# Varying a minibinder against an Arthrobacter zinc finger protein

The target is a zinc finger DksA/TraR C4-type domain-containing protein from Arthrobacter.

Target sequence: MDTARFAAIIDDHIDSARAKIDTVLADIREVTAAAKDTPADDEHDPEGTTVSVERANEVSMLAALEASLVELLDARVRLDDGAYGICERCGEPIPEARLEIRPEARFCVACAAAARRR

Starting minibinder, 71 residues: PSRATFRKRLAAARRIFRKASVSDGHLLYAIIIFVQRLIDDVEAEGNPDFDDIADELRDLKRDVEEKYAQR

Folding the sequences together gives this model.
Amino acid sequence: MDTARFAAIIDDHIDSARAKIDTVLADIREVTAAAKDTPADDEHDPEGTTVSVERANEVSMLAALEASLVELLDARVRLDDGAYGICERCGEPIPEARLEIRPEARFCVACAAAARRR
Amino acid sequence: PSRATFRKRLAAARRIFRKASVSDGHLLYAIIIFVQRLIDDVEAEGNPDFDDIADELRDLKRDVEEKYAQR
Repeated sequence: MDTARFAAIIDDHIDSARAKIDTVLADIREVTAAAKDTPADDEHDPEGTTVSVERANEVSMLAALEASLVELLDARVRLDDGAYGICERCGEPIPEARLEIRPEARFCVACAAAARRR
Repeated sequence: PSRATFRKRLAAARRIFRKASVSDGHLLYAIIIFVQRLIDDVEAEGNPDFDDIADELRDLKRDVEEKYAQR
């Protein structure tokens, strides 16, 4: 396994998640300001309803991005440990194609699917 | 996990923290959470021989929290 290549992949995913978090936080701030300017009692204001739904979606995305940062850091630590790229359940190598897309992965596809059903 | 595994994880977390700037708030936050998970794992082992590692992890967490607070 090319340790330097996967370190770069993990670091790139960390940077991407940080940038997305900044964008989501800015969007939440704009949505909150817009909702404040549009009274909730106005039954003829579909913008207020749309803003509430979009705000809920963005808050959920923020939580997922922060969780992703923690998992990416854990993957970076496993790379330094020499434990990266080995399925923690079955001990088989995780395909590099999977790690290129999901560098935080701890399990091969089959073991990940089995863990979700348990 | 072995003592050596915890030592390596601590060293890696220190290395990542040394690269993090004050402006990397979400990275600093992620390090705090990860270090806390390590502390929990060490304490779950219940092995007094790991108490020095737990102390070093708590020191690291405090240092990261102090940098985070400077934001």

All structures and outcomes here come from computer predictions of the complex, and none has been measured.

## 1. Phe34 to Leu

The first candidate changes binder Phe34 to Leu and comes out far ahead of the starting design in the prediction. Both side chains sit on the binder's second helix and rest against target Leu73, Asp74 and Val77, so the contacts alone do not explain the gain. A plausible inference is that the smaller, more flexible leucine fits this largely hydrophobic patch better than a rigid ring does. This candidate becomes the incumbent, the best design so far and the base for further mutations.

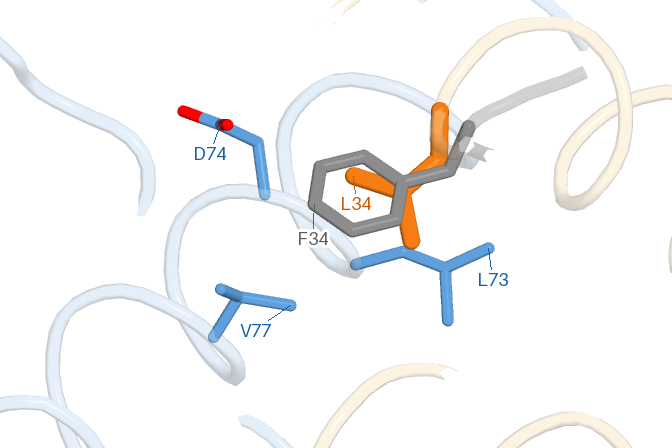
Phe34 to Leu, with the old side chain in gray, the new one in orange, and target Leu73, Asp74 and Val77 in blue. Only one of the repeated predictions is pictured each time, with dashes for its possible hydrogen bonds; the text counts only contacts that most of the models share.

## 2. Ile16 to Phe and Lys19 to Gly

With binder Ile16 changed to Phe and Lys19 to Gly, the modelled interface improves. Both positions lie on the first helix. Ile16 reaches only target Leu73, whereas the phenyl ring also meets Arg76 and Val77. Position 19 has no stable partner before or after. Elsewhere, binder Tyr29 settles against target Glu66, and binder Arg15 comes near the similarly charged target Arg76. The ring's wider coverage may supply the gain, though the mutations are not tested separately. Both are carried forward.

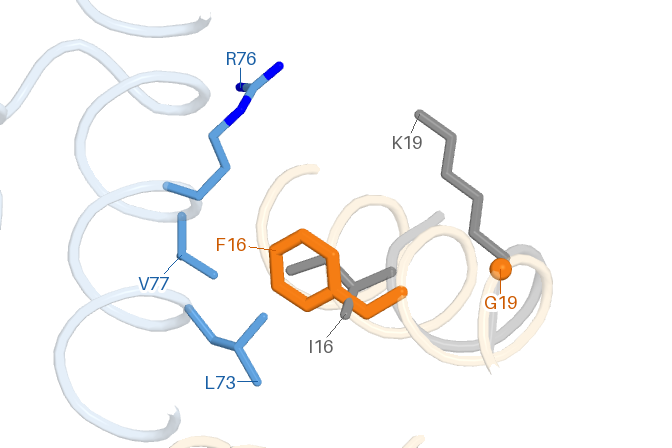
Ile16 to Phe and Lys19 to Gly, shown with target Leu73, Arg76 and Val77.

## 3. Arg9 to Leu and Ala12 to Asn

Changing Arg9 to Leu together with Ala12 to Asn is computed to be highly unfavorable. In the incumbent's first helix, Arg9 lies against target Val77 and forms a salt bridge with Asp81, while binder Ala12 just grazes target Val77 and Asp80. The candidate cannot be placed reliably on the target, so its contacts are unknown. Leucine cannot form a salt bridge, and asparagine may crowd a tight spot; either could be responsible.

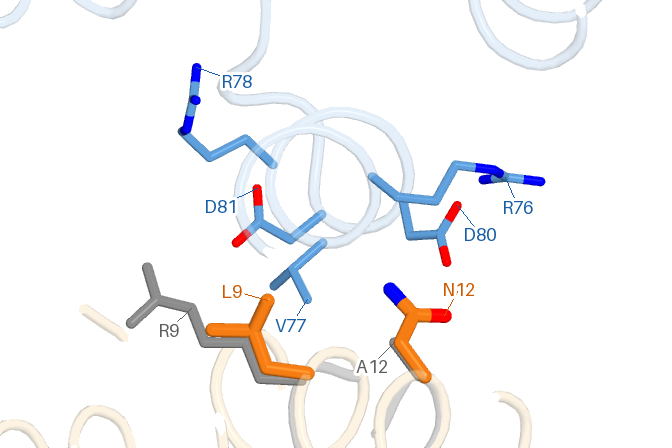
Arg9 to Leu and Ala12 to Asn, laid onto the incumbent's pose beside target Arg76, Val77, Arg78, Asp80 and Asp81.

## 4. Asp24 to Trp and Tyr29 to Met

This candidate pairs Asp24 to Trp with Tyr29 to Met, and it falls far behind in the prediction. Asp24, in a binder loop, forms a salt bridge with target Arg18; tryptophan leans on that arginine but offers no opposite charge. Met29 keeps the tyrosine's contact with target Glu66. Binder Leu27 also loses target Arg18, while binder His26 picks up target Leu62. The missing charge pair is a reasonable suspect, although the methionine may contribute.

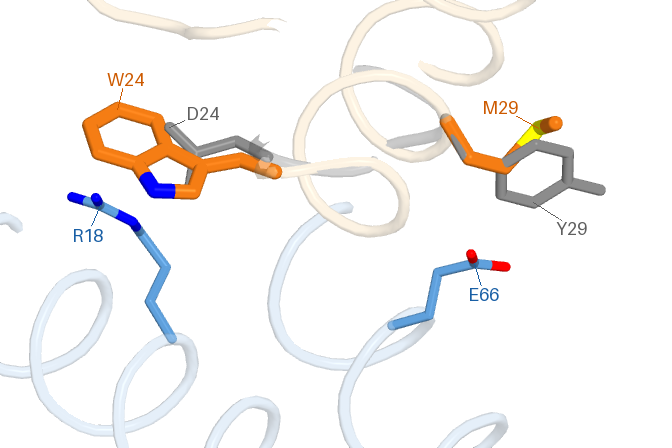
Asp24 to Trp and Tyr29 to Met, with target Arg18 and Glu66.

## 5. Arg9 to Pro

When binder Arg9 alone is changed to Pro, the modelled interface deteriorates sharply. No dependable binding arrangement emerges. Proline cannot reproduce the arginine's salt bridge to target Asp81 and is unlikely to match its reach across Val77. It also lacks the backbone amide hydrogen used in helical hydrogen bonding, so it may disturb the first helix itself.

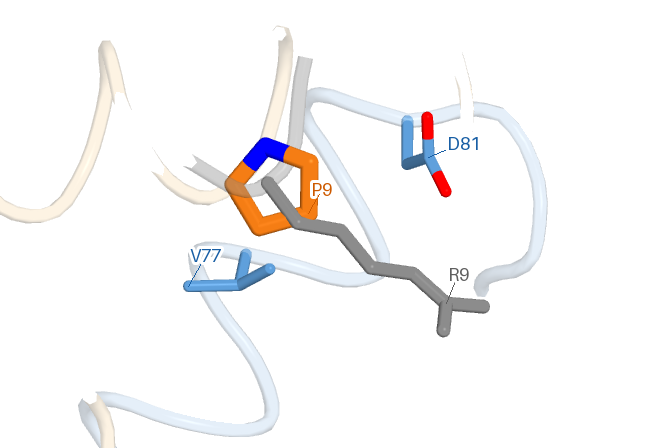
Arg9 to Pro, with target Val77 and Asp81.

## 6. His26 to Ile

The mutation His26 to Ile puts the candidate far behind the incumbent in the prediction. On the binder's second helix, histidine touches target Ile21, and isoleucine keeps that contact while adding Glu66. However, binder Leu27 loses target Arg18, and binder Tyr29 loses target Glu66. Isoleucine branches close to the backbone, which may shift how this stretch of helix sits. A contact gained by one residue can come with losses for its neighbors.

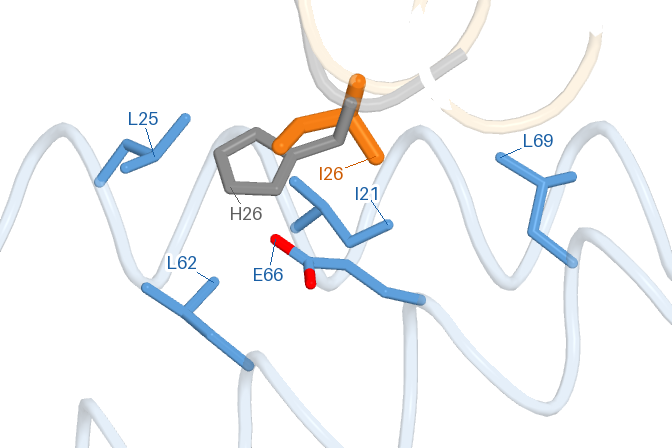
His26 to Ile, among target Ile21, Leu25, Leu62, Glu66 and Leu69.

## 7. Phe16 to Ser

Phe16 to Ser is computed to be unfavorable. The binder's ring spans target Leu73, Arg76 and Val77, but serine only brushes Leu73. Because this mutation comes alone, it supports the inference that position 16 needs enough bulk to cover these residues. Even a charged residue such as arginine has a hydrocarbon stem on which a ring can rest.

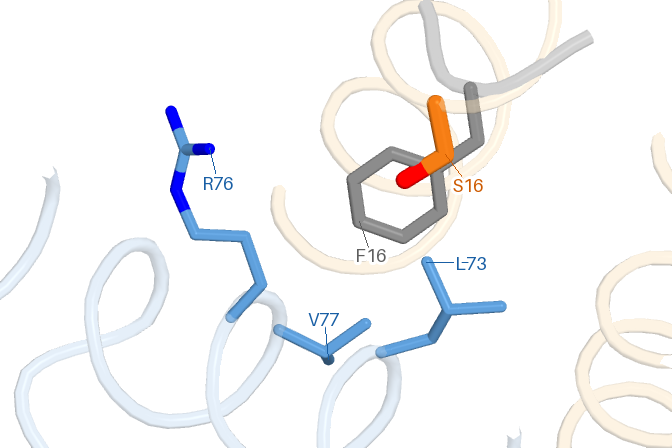
Phe16 to Ser, opposite target Leu73, Arg76 and Val77.

## 8. Arg9 to Lys

A candidate changing binder Arg9 to Lys comes out behind in the prediction. Lysine still meets target Val77, and it both touches Asp81 and keeps the salt bridge to it, so no lost contact accounts for the result. Arginine's flat guanidinium group may offer better hydrogen-bonding geometry than lysine's single amine. Positive charge alone does not appear to be enough here.

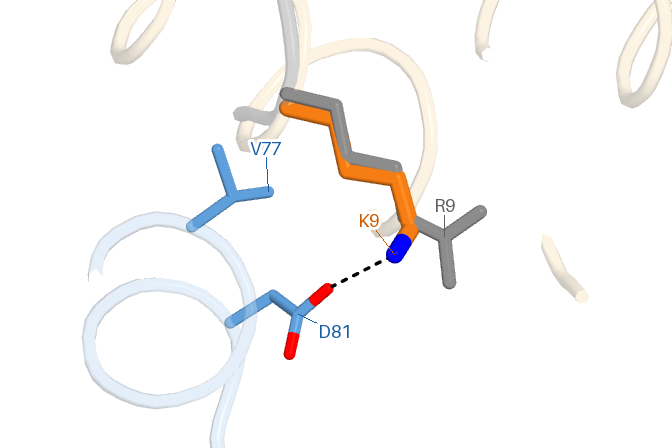
Arg9 to Lys, beside target Val77 and Asp81.

## 9. Phe16 to His and Tyr29 to Arg

Phe16 to His and Tyr29 to Arg are made together, and the modelled interface improves. Binder His16 stays against target Leu73 and Arg76, gives up Val77, and adds a hydrogen bond to the backbone of Leu73. On the binder's second helix, Arg29 retains the tyrosine's contact with target Glu66 and adds a salt bridge to it. Each mutation thus brings a polar interaction suited to its partner, and this candidate alone cannot divide the credit. Both pass into the new incumbent.

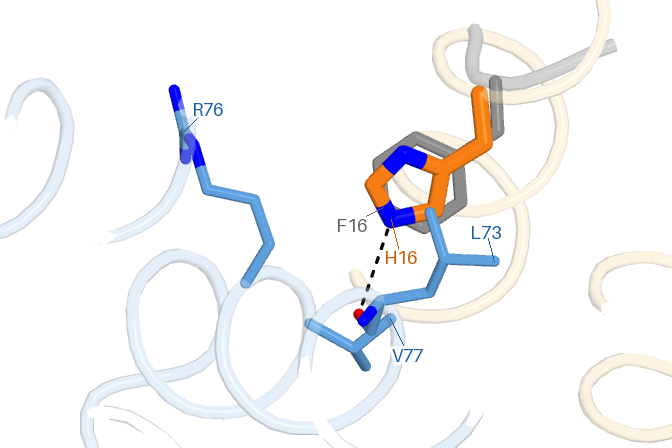
Phe16 to His, with target Leu73, Arg76 and Val77.

## 10. Ala30 to Arg

Mutating Ala30 to Arg is computed to be strongly unfavorable. The alanine's methyl group, on the binder's second helix, nestles against target Leu69 and Val70. With arginine there, the prediction finds no trustworthy placement for the binder. The likely reason is that the helices approach too closely to admit a long side chain, and the hydrophobic surroundings would also suit a charge poorly.

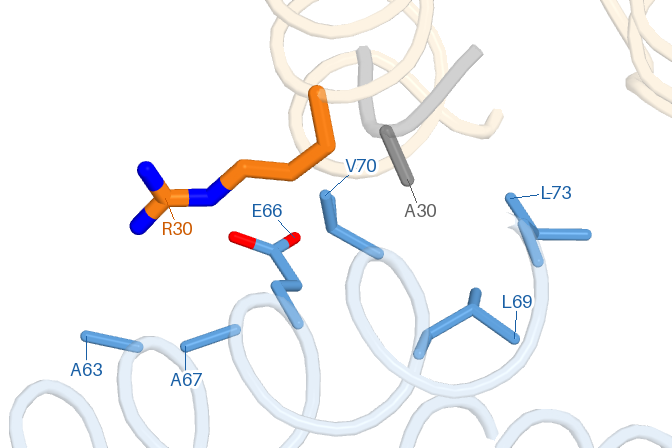
Ala30 to Arg, with target Ala63, Glu66, Ala67, Leu69, Val70 and Leu73.

## 11. His16 to Asp and Gly19 to Phe

With His16 changed to Asp and Gly19 to Phe, the modelled interface deteriorates greatly. Aspartate touches only target Leu73, losing both the backbone hydrogen bond and the contact with Arg76. Binder Gly19 skims target Arg18, whereas phenylalanine finds no consistent partner. Packing also loosens elsewhere: binder Arg9, Ala12 and Leu34 no longer rest against target Asp81, Asp80 and Val77, respectively. Aspartate may be too short and too polar for this site, but the phenylalanine could share the blame.

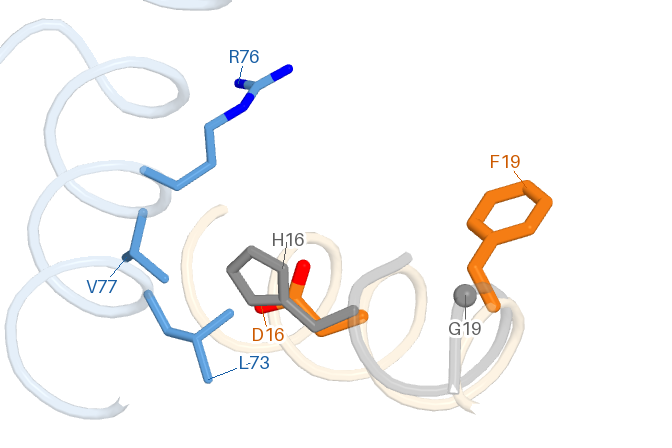
His16 to Asp and Gly19 to Phe, with target Leu73, Arg76 and Val77.

## 12. Phe17 to His and Gly46 to Asp

The candidate combining Phe17 to His with Gly46 to Asp comes out about level in the prediction. Position 17 lies on the binder's first helix and position 46 in a loop, and neither holds a lasting contact with the target before or after. That fits the neutral outcome, although it says little about the stability of the binder's own fold. The incumbent stays.

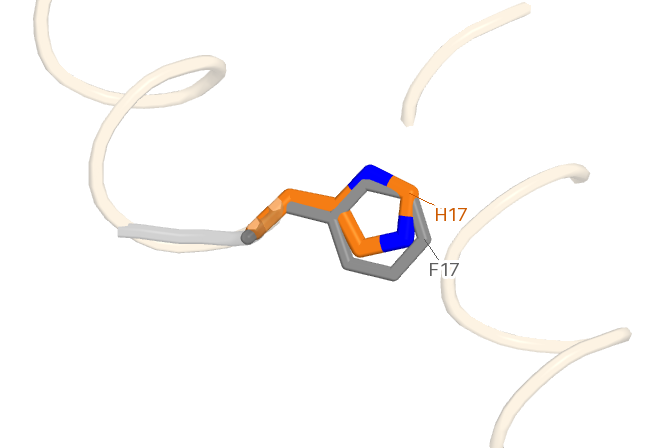
Phe17 to His, with no target residue near enough to be drawn.

## 13. His16 to Phe and Gln70 to Ala

Returning binder His16 to Phe while changing Gln70 to Ala leaves the modelled interface about as good as before. Phenylalanine regains target Val77 but forfeits the hydrogen bond to Leu73. Position 70, on the binder's third helix, has no regular target partner. Binder Lys8 and Arg9 lose their packing against target Asp81, as does binder Ala12 against target Val77.

The two rings seem roughly interchangeable at position 16. If the change at position 70 is neutral, this points to Arg29 as the source of the gain in candidate 9. Neither of the present mutations is kept.

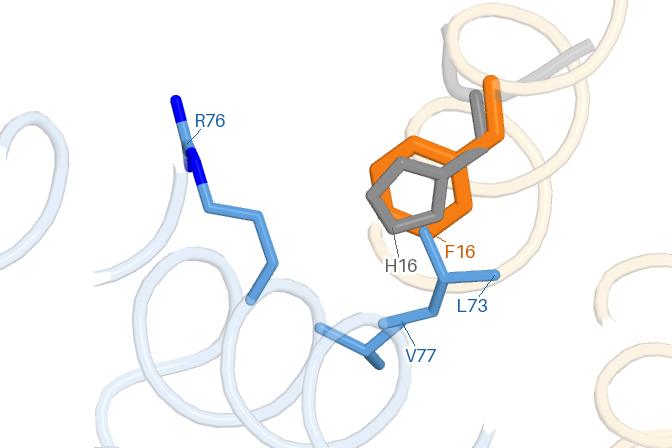
His16 to Phe, facing target Leu73, Arg76 and Val77.

## 14. His26 to Val

Changing binder His26 to Val leaves the candidate behind in the prediction. Like isoleucine earlier, valine keeps target Ile21 and adds Glu66, while binder residue 29, now arginine, stops resting against that glutamate. The repeated pattern suggests that hydrophobic side chains branching near the backbone interfere with their neighbor in a way that the flat histidine ring does not.

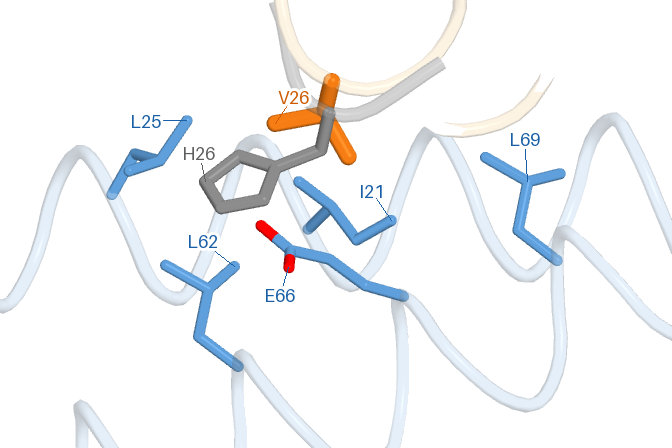
His26 to Val, among target Ile21, Leu25, Leu62, Glu66 and Leu69.

## 15. His16 to Asp and Asp24 to Ala

Together, His16 to Asp and Asp24 to Ala are computed to be very unfavorable. Binder Asp16 again touches only target Leu73, without the hydrogen bond, and forms no salt bridge with nearby Arg76. In the binder's loop, alanine reduces the salt bridge with target Arg18 to a glancing touch. Both losses plausibly matter and echo candidates 4 and 11, but neither mutation is tested alone.

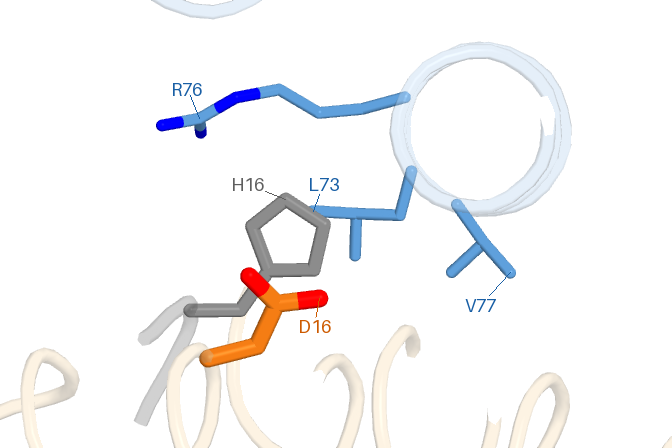
His16 to Asp, with target Leu73, Arg76 and Val77.

## 16. Ala12 to Tyr and Ile33 to Leu

After the mutations Ala12 to Tyr and Ile33 to Leu, the modelled interface deteriorates severely. Binder Ala12 sits against target Val77 and Asp80, whereas tyrosine spreads over Leu73, Arg76 and Val77, into the area that binder His16 covers. His16 loses its hydrogen bond, binder Arg15 its salt bridge to target Asp80, and binder Lys8 its contact with target Asp81. Leucine at position 33 meets target Val70, as isoleucine does. Crowding by tyrosine seems the likelier cause, though a cost from leucine cannot be excluded.

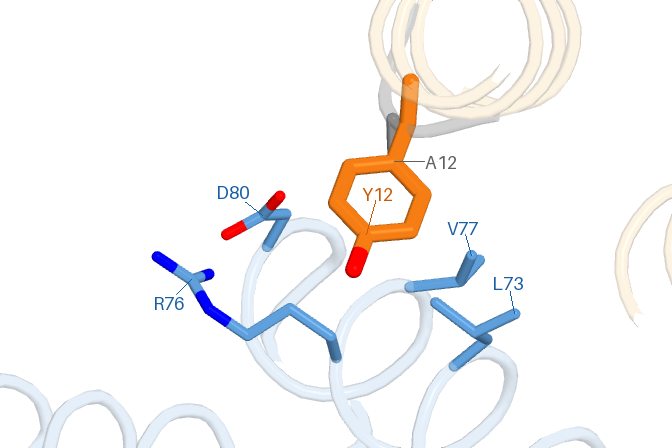
Ala12 to Tyr, with target Leu73, Arg76, Val77 and Asp80.

## 17. Arg29 to Tyr and Ala30 to Leu

This candidate changes binder Arg29 to Tyr and Ala30 to Leu, and it comes out far behind in the prediction. Its position on the target is too uncertain for contacts to be read. Tyrosine cannot keep the salt bridge with target Glu66, but earlier incumbents carry Tyr29 and still form a defined interface. Suspicion therefore falls mainly on Leu30, which may be too large for the space beside target Leu69 and Val70 despite being hydrophobic.

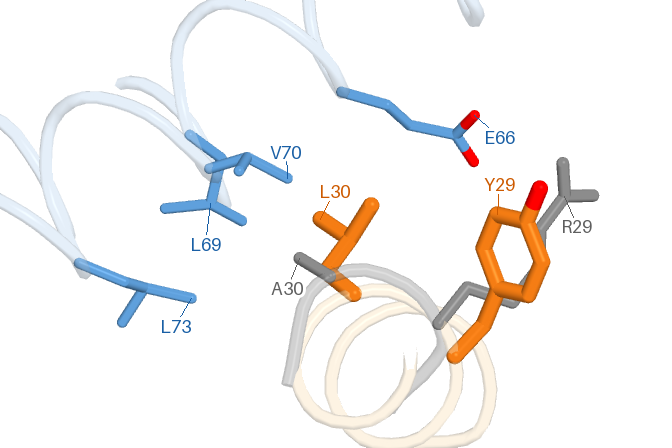
Arg29 to Tyr and Ala30 to Leu, with target Glu66, Leu69, Val70 and Leu73.

## The best design and what the target favors

Candidate 9 is the best overall, far ahead of the start in the prediction and with a confidently modelled interface. Its net mutations are Ile16 to His, Lys19 to Gly, Tyr29 to Arg and Phe34 to Leu.

Final sequence: PSRATFRKRLAAARRHFRGASVSDGHLLRAIIILVQRLIDDVEAEGNPDFDDIADELRDLKRDVEEKYAQR

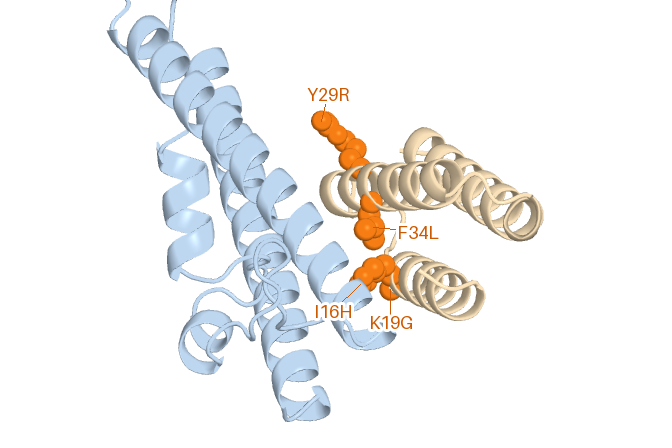
The whole final complex, with the target in pale blue, the binder in pale orange, and side chains that differ from the start as orange spheres.

The predictions favor a binder whose first two helices fit closely around target Leu69, Val70, Leu73 and Val77. On the binder, that means leucine rather than phenylalanine at 34, small alanines at 12 and 30, and a ring at 16, either histidine or phenylalanine. Histidine is also preferred at 26, against target Ile21. Binder Leu27 and Ile33 extend the hydrophobic face, though neither is varied alone.

Around this core, the predictions favor complementary charges: binder Arg9 with target Asp81, binder Asp24 with target Arg18, and binder Arg29 with target Glu66. Binder Arg15 and Arg37 also pair with target Asp80 and Glu71, respectively, but their value is untested.

Single mutations argue against lysine or proline at binder position 9, serine at 16, isoleucine or valine at 26, and arginine at 30. Paired mutations suggest, less firmly, avoiding aspartate at 16, loss of the negative charge at 24, and added bulk at 12 or 30, even when that bulk is hydrophobic.